# Antibody Fv variants against a PadR domain protein

The target is a bacterial transcription regulator PadR N-terminal domain-containing protein.

Target sequence: MIKFFLLKVLYKDKESYGYKIVKRIEELSEGLCRPTESTIYPALEQLKKGGYVEVRKESAGARVKKIYALNESGRSVYRAAAKAYGEIIPLLREAIML

Starting Fv, with heavy (HC) and light (LC) chains each numbered sequentially: VH: QVQLQESGPGLVKPSETLSLTCTVSGFSISGYSVHWVRQAPGKGLEWLGVIHGGVVPDYNTPFTSRLTISVDTSKNQFSLKLSSVTAADTAVYYCARNDDGGLGHWGQGTLVTVSS VL: EIVLTQSPDFQSVTPKEKVTITCRASQSVRFSLHWYQQKPDQSPKLLIKHANELASGIPSRFSGSGSGTDFTLTINSLEAEDAATYYCQQSFFLPLTFGQGTKLEIK

Here is the predicted structure of the unmutated complex.
């Protein structure tokens, strides 16, 4: 679930960084998912290791800010995941409405 | 240690199907994106396609009608099938794995010649 | 599809000199540009990832710079073992594409 929201944020916003990603996940989930930076960084590293995100470093004074973006592999995986969820959700909704 | 190795016939007749297998070790295909790249003799590198996480393929445009990339997770292998080959498909074929950016791990390559 | 144009196509170079190879993309690929070295009869080897990040195990005489459409690979103090063909490759758009290659030879 957290990885899907990470993909979604980066797909919609094109690039982002830790604090901004946290806020965007909360916005896109309408407050139902409220991760912390410490929660998203392991998931971002897994996406990076898998070859779905690319990271650039940007100097901000004495600090280095990591900017994350999807590459085309990440965009392809997001589109596949979003399609799969779109096909399953109507079926789950019908099962619950009984 | 991450390793990839291509295998398959070195000679294929025109109009037939070129079939190659990449055997991998040191990682699970389901956790990565794995690619096929080729190089005609004396020419540059040409990306053929990828399969992401063992399930989501993407193919280079000229190959969409005749290229299939598939995975056998029980053998930790992925394969390339290229149908209707011509002399233009003569090349060294490489398999490769993505490594947090770029293609960081490559097989040794296998030459496939398309000839009568 | 994104065309990557390298310059020069060929260069003959004296050891210990600085070498610069350029790669220009037909449209912005941001930082999703990578550099490879390929020696005769060998597989390509990743040198630089994300425009400017040195790959593991690559000597520090190699460096990369640029973003968007204009990228540069630099070899500071060329060594004899650096004779090879060099390729850039972008991963921001499908299909993934490579530059045409730059062959370096030692004088």

Every structure and outcome here reflects a prediction model's picture of the interface, and none is a laboratory measurement.

## HC CDR1, HC CDR2 and the light-chain loops

Variant 1 applies HC Y32L and LC F93Y to the starting Fv, the first template. HC Y32 rests against target K49, while LC F93 only grazes target E72 and R75. The variant ranks higher and becomes the template. HC L32 merely brushes target G50, and LC Y93 stays peripheral. Elsewhere, HC S33 gains a hydrogen bond to target Y52 and the LC L94 backbone gains one to target E72, while the LC F92 backbone loses its bond to target R75. The benefit may therefore be indirect.

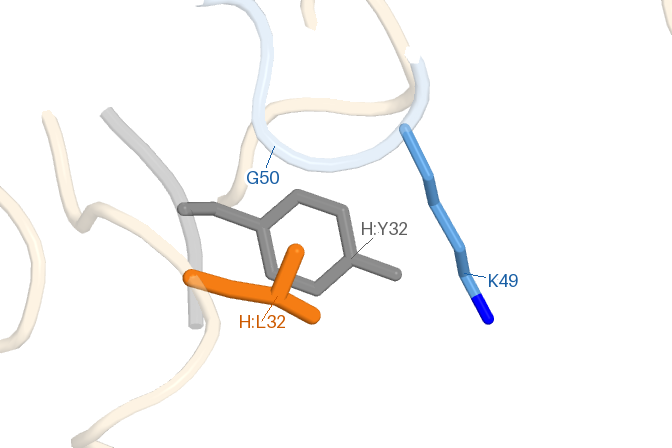
HC Y32L is shown with the old side chain in gray, the new one in orange, and target K49 and G50 in blue. The close-ups each come from a single predicted structure, whose polar contacts are dashed; the text goes by what most predictions agree on, which may be fewer bonds.

Variant 2 combines HC H52E/D58N with LC L94F. HC H52 lies against target Y52, S73 and V77, HC D58 hydrogen-bonds to target S76, and LC L94 meets target E72 through packing and a backbone bond. Predicted affinity rises sharply, and this is the new template. Those contacts persist, HC E52 adds a hydrogen bond to target S73, and LC F94 also reaches that serine. LC F92 regains its bond to target R75, though HC D100 loses a backbone bond with target K49. The larger ring may cover the helix better, and asparagine keeps a hydrogen bond without the cost of desolvating a charge, but no substitution is tested alone.

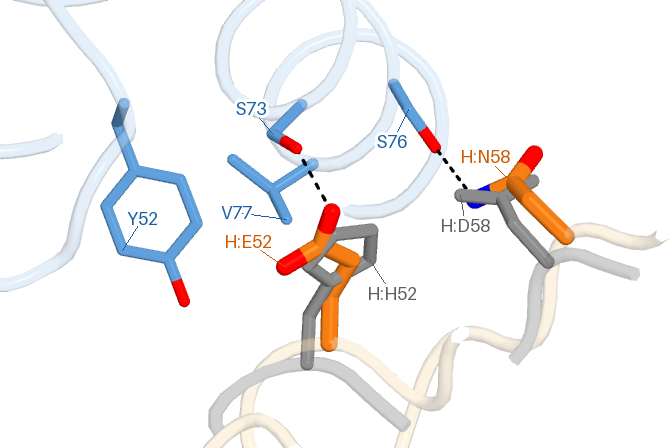
HC H52E/D58N appears beside target Y52, S73, S76 and V77.

Variant 3 carries HC E52Y and LC S32N. HC E52 sits on target Y52, S73 and V77, and LC S32 bonds to target E54 through both backbone and hydroxyl. The modelled interface deteriorates severely, leaving the template unchanged. No reliable pose emerges. Both replacements are larger, so crowding at either site is plausible.

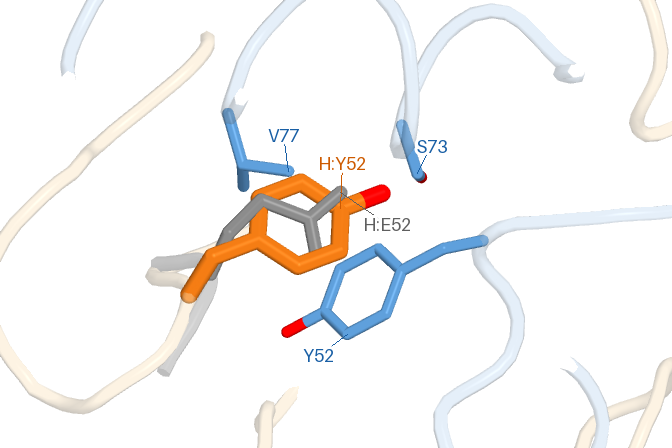
HC E52Y is laid onto the template's pose near target Y52, S73 and V77.

Variant 4 joins HC N98Q to LC S32Y/F94Y. HC N98 bonds to the backbone of target G50, LC S32 holds target E54, and LC F94 covers target E72 and S73. It ranks far lower, and the Fv cannot be placed with confidence. A tyrosine probably cannot reproduce serine's short hydrogen-bonding reach, although the other substitutions may contribute.

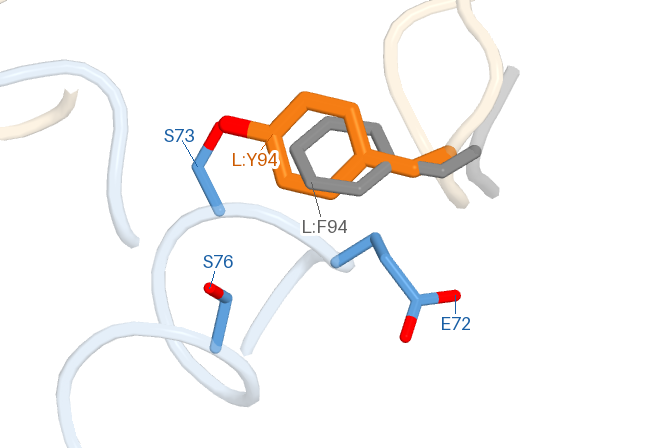
LC F94Y is overlaid on the template's pose with target E72, S73 and S76.

## The CDR3 loops and their neighbours

Variant 5 introduces HC G53R/N98I and LC F92W/Y93F. HC G53 skims target Y52, and HC N98 bonds to target G50. LC F92 lies on target E54 and N71, its backbone bonding to target E72 and R75, which LC Y93 only grazes. Predicted affinity holds about level, so the template stays. HC R53 now leans on target Y52 and V77, LC W92 extends to target A69 and L70, and HC I98 gives up the hydrogen bond. Added packing may offset the lost polar contact.

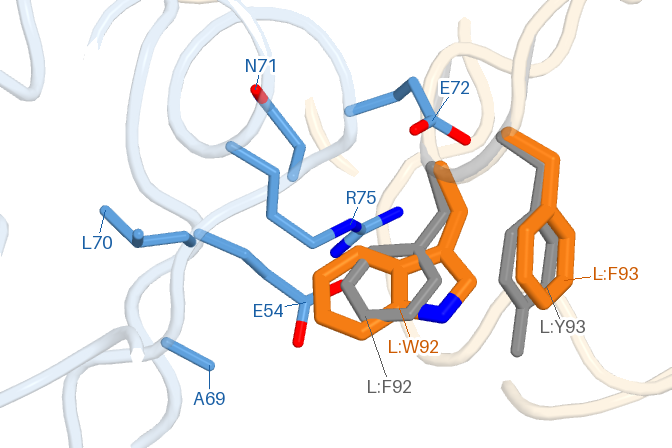
LC F92W/Y93F is shown with target E54, A69, L70, N71, E72 and R75.

Variant 6 pairs HC V56G with LC R30Y. HC V56 touches target A80, while LC R30 forms salt bridges with target E15 and E54, close to the like charge of target R56. Predicted affinity falls steeply. There is no dependable pose, but glycine removes a hydrophobic side chain and tyrosine cannot form salt bridges, so both sites probably suffer.

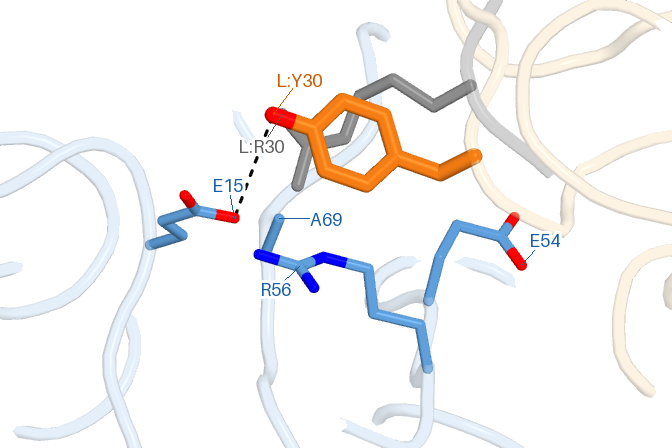
LC R30Y is drawn among target E15, E54, R56 and A69.

Variant 7 is HC S33D/N98T/D100L/G101A. HC S33 and HC N98 bond to target Y52 and G50 respectively, HC D100 makes a salt bridge with target K48, and HC G101 brushes target K48 and G51. The variant ranks far lower, with its placement unresolved. Losing the charge partner of target K48 is one likely cost among several.

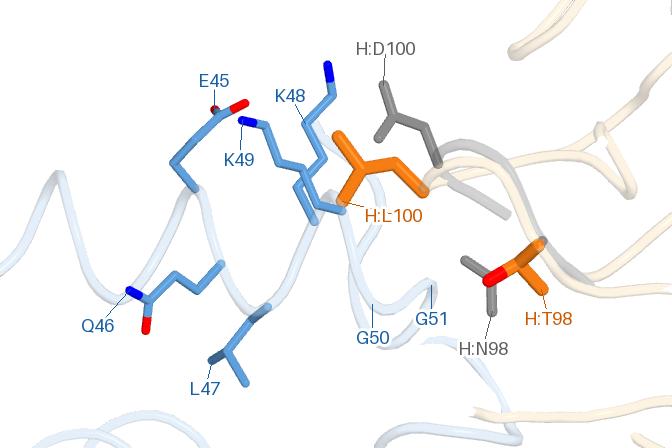
HC N98T/D100L is laid onto the template's pose along target E45 through G51.

Variant 8 makes HC S33V/N98Y and LC F94N. The outgoing HC side chains bond to target Y52 and the target G50 backbone, and the LC ring covers target E72 and S73. The modelled interface deteriorates greatly, and no trustworthy pose remains. Valine lacks a hydroxyl, tyrosine adds bulk and asparagine offers little packing surface, so any of them could be responsible.

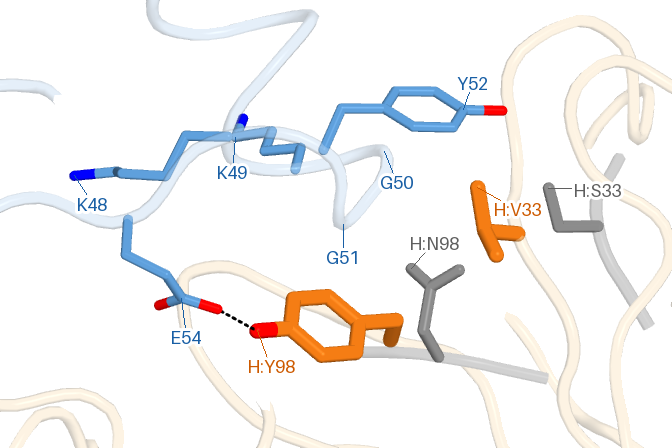
HC S33V/N98Y appears with target K48, K49, G50, G51, Y52 and E54.

## Loops facing the helix at target E72 to A80

Variant 9 brings together HC E52P/G53S and LC Y93L/F94H. HC E52 bonds to target S73 and touches target Y52 and V77, while HC G53 skims target Y52. LC Y93 is peripheral, and LC F94 covers target E72 and S73. This variant ranks lower. The pose shifts, giving HC G31, HC S33 and HC S53 backbone bonds to target K49 or G50. Meanwhile HC P52 misses target V77, HC V56 leaves target A80, and hydrogen bonds from HC S33 to target Y52, HC N58 to target S76 and LC 94 to target E72 disappear. The new bonds apparently do not repay the reduced hold on the helix.

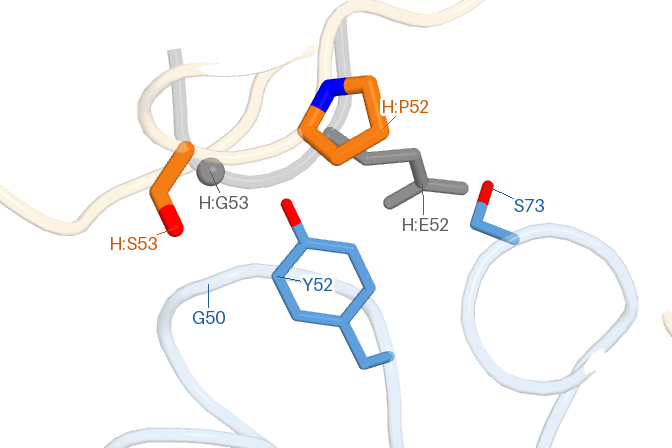
HC E52P/G53S is shown near target G50, Y52 and S73, with the template laid onto the variant's pose.

Variant 10 consists of HC G101L and LC F94R. The glycine lightly touches target K48 and G51, and the phenylalanine rests on target E72 and S73. Predicted affinity falls a long way, and the pose is uncertain. Although arginine might pair with target E72, this site may prefer a flat ring, or leucine may not fit at HC 101.

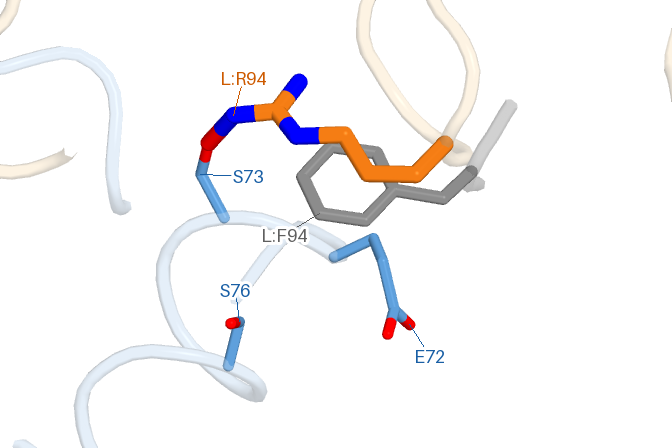
LC F94R is drawn beside target E72, S73 and S76.

## LC CDR1, the target E54 strand and flanking sites

Variant 11 has HC N58G and LC R30W/Y93K. HC N58 bonds to target S76, LC R30 pairs with target E15 and E54, and LC Y93 grazes target E72 and R75. It ranks far below the template. HC G58 makes no lasting contact, and LC K93 stays marginal. LC W30 bonds to target E15 and spreads over target E54, R56, I67 and A69. Target E54 gains a bond from LC H50 but loses the LC F31 and LC S32 backbone bonds and LC F92 packing. Broad aromatic contact seems a poor exchange for these polar interactions.

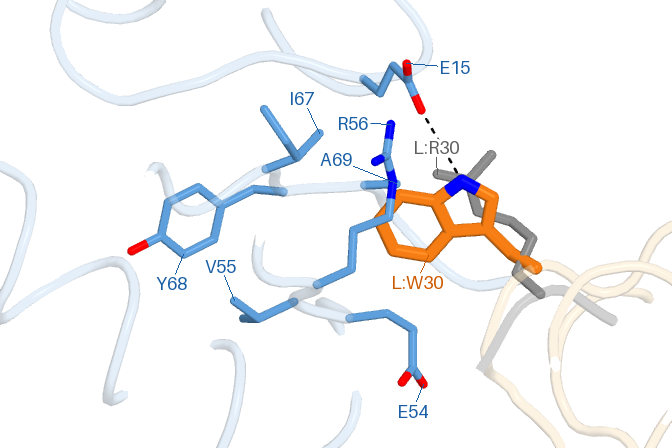
LC R30W is shown with target E15, E54, R56, I67 and A69.

Variant 12 combines HC N98Q with LC S32R/F94N, replacing hydrogen-bond partners of target G50 and E54 and the ring over target E72 and S73. Predicted affinity falls heavily, with no credible pose to inspect. Arginine complements target E54 in charge but may be too long for serine's place. The other two substitutions also occur in earlier low-ranking variants, so the cause stays open.

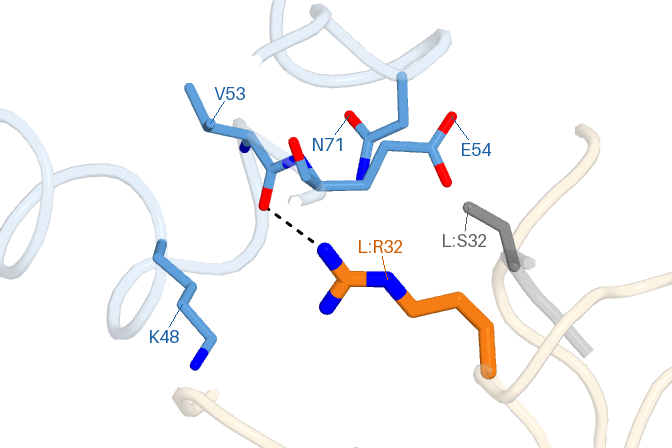
LC S32R appears near target K48, V53, E54 and N71.

Variant 13 carries HC G101Y and LC F31Y/F92Y/Y93K. HC G101 and LC Y93 make only glancing contacts. LC F31 lies on target R56 and bonds to target E54 through its backbone, while LC F92 lies on target E54 and N71. The modelled interface deteriorates sharply. HC Y101 reaches target K48, E54 and the V55 backbone, and LC H50 gains a bond to target E54. However, that glutamate loses its salt bridge and its bonds from the LC CDR1 backbone, LC Y92 loses its packing, and LC F94 leaves target S73. Extra bulk around target E54 may displace its usual partners.

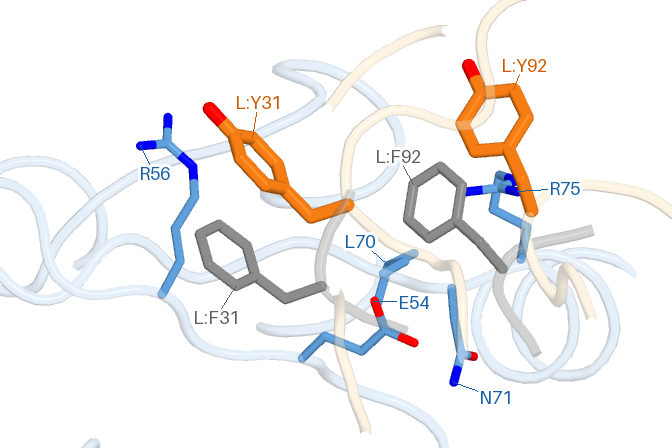
LC F31Y/F92Y is drawn with target E54, R56, L70, N71 and R75.

Variant 14 makes HC V56L/G101H and LC R30Y/Y93F. HC V56 touches target A80, LC R30 pairs with target E15 and E54, and the other two residues hardly engage. The result ranks much lower and yields no settled pose. Lost salt bridges and crowding at HC 101 would both fit the earlier variants.

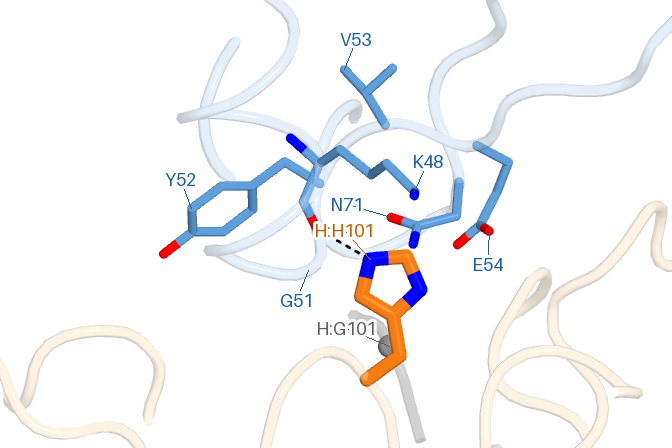
HC G101H is shown among target K48, G51, Y52, V53, E54 and N71.

## Around target K49 and S73

Variant 15 introduces HC L32Y/E52H and LC S91D/L96Q. HC L32 and LC L96 have no consistent target contact, HC E52 bonds to target S73 amid its packing, and LC S91 brushes target N71 and E72. The modelled interface improves, and the variant becomes the template. The restored HC Y32 rests on target K49, whose backbone gains a bond from HC N98, and LC F31 gains contact with target E54. HC H52 keeps the packing without the hydrogen bond, and the bonds from HC S33 to target Y52 and LC F94 to target E72 also go. LC D91 and LC Q96 make only faint contacts. Closer engagement of target K49 may help, but the contacts do not single out a cause.

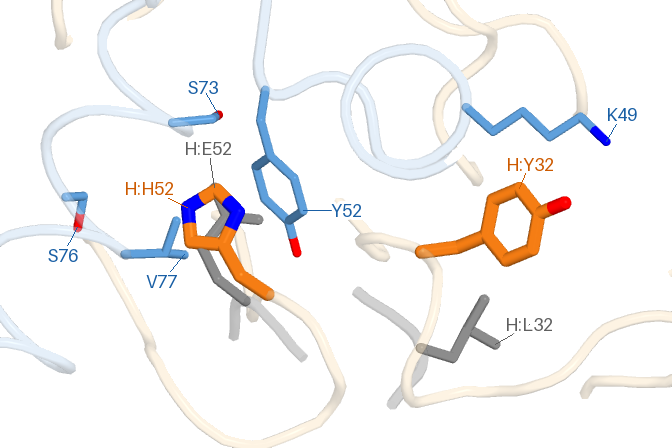
HC L32Y/E52H appears with target K49, Y52, S73, S76 and V77.

## The whole interface

Variant 15 is the best overall, ranking far higher than the start with a confidently predicted interface. Its net substitutions are HC D58N and LC S91D/F93Y/L94F/L96Q.

Final sequence: VH: QVQLQESGPGLVKPSETLSLTCTVSGFSISGYSVHWVRQAPGKGLEWLGVIHGGVVPNYNTPFTSRLTISVDTSKNQFSLKLSSVTAADTAVYYCARNDDGGLGHWGQGTLVTVSS VL: EIVLTQSPDFQSVTPKEKVTITCRASQSVRFSLHWYQQKPDQSPKLLIKHANELASGIPSRFSGSGSGTDFTLTINSLEAEDAATYYCQQDFYFPQTFGQGTKLEIK

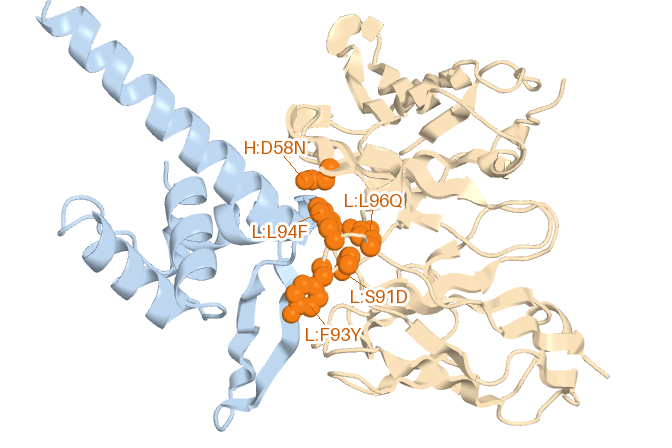
The final complex has the target in pale blue, the Fv in pale orange, and side chains that differ from the start as orange spheres.

The predictions favor a polar network around target E54, with arginine at LC 30 also pairing with target E15, a small serine at LC 32, and phenylalanines at LC 31 and LC 92. Tryptophan appears tolerable at LC 92. Along the target helix, they favor phenylalanine at LC 94 over target E72 and S73, histidine or glutamate at HC 52, a neutral amide at HC 58 for target S76, and valine at HC 56 against target A80. Target K48 to G50 is met by aspartate at HC 100, tyrosine at HC 32 and asparagine at HC 98, though the last two seem replaceable.

Because substitutions always come in groups, these preferences are inferences. The predictions argue against enlarging HC G101 or LC S32, removing the charge at LC 30 or HC 100, putting polar residues at LC 94, and trimming helix contacts to glycine. Above all, they disfavor added packing that costs target E54 its salt bridge and hydrogen bonds.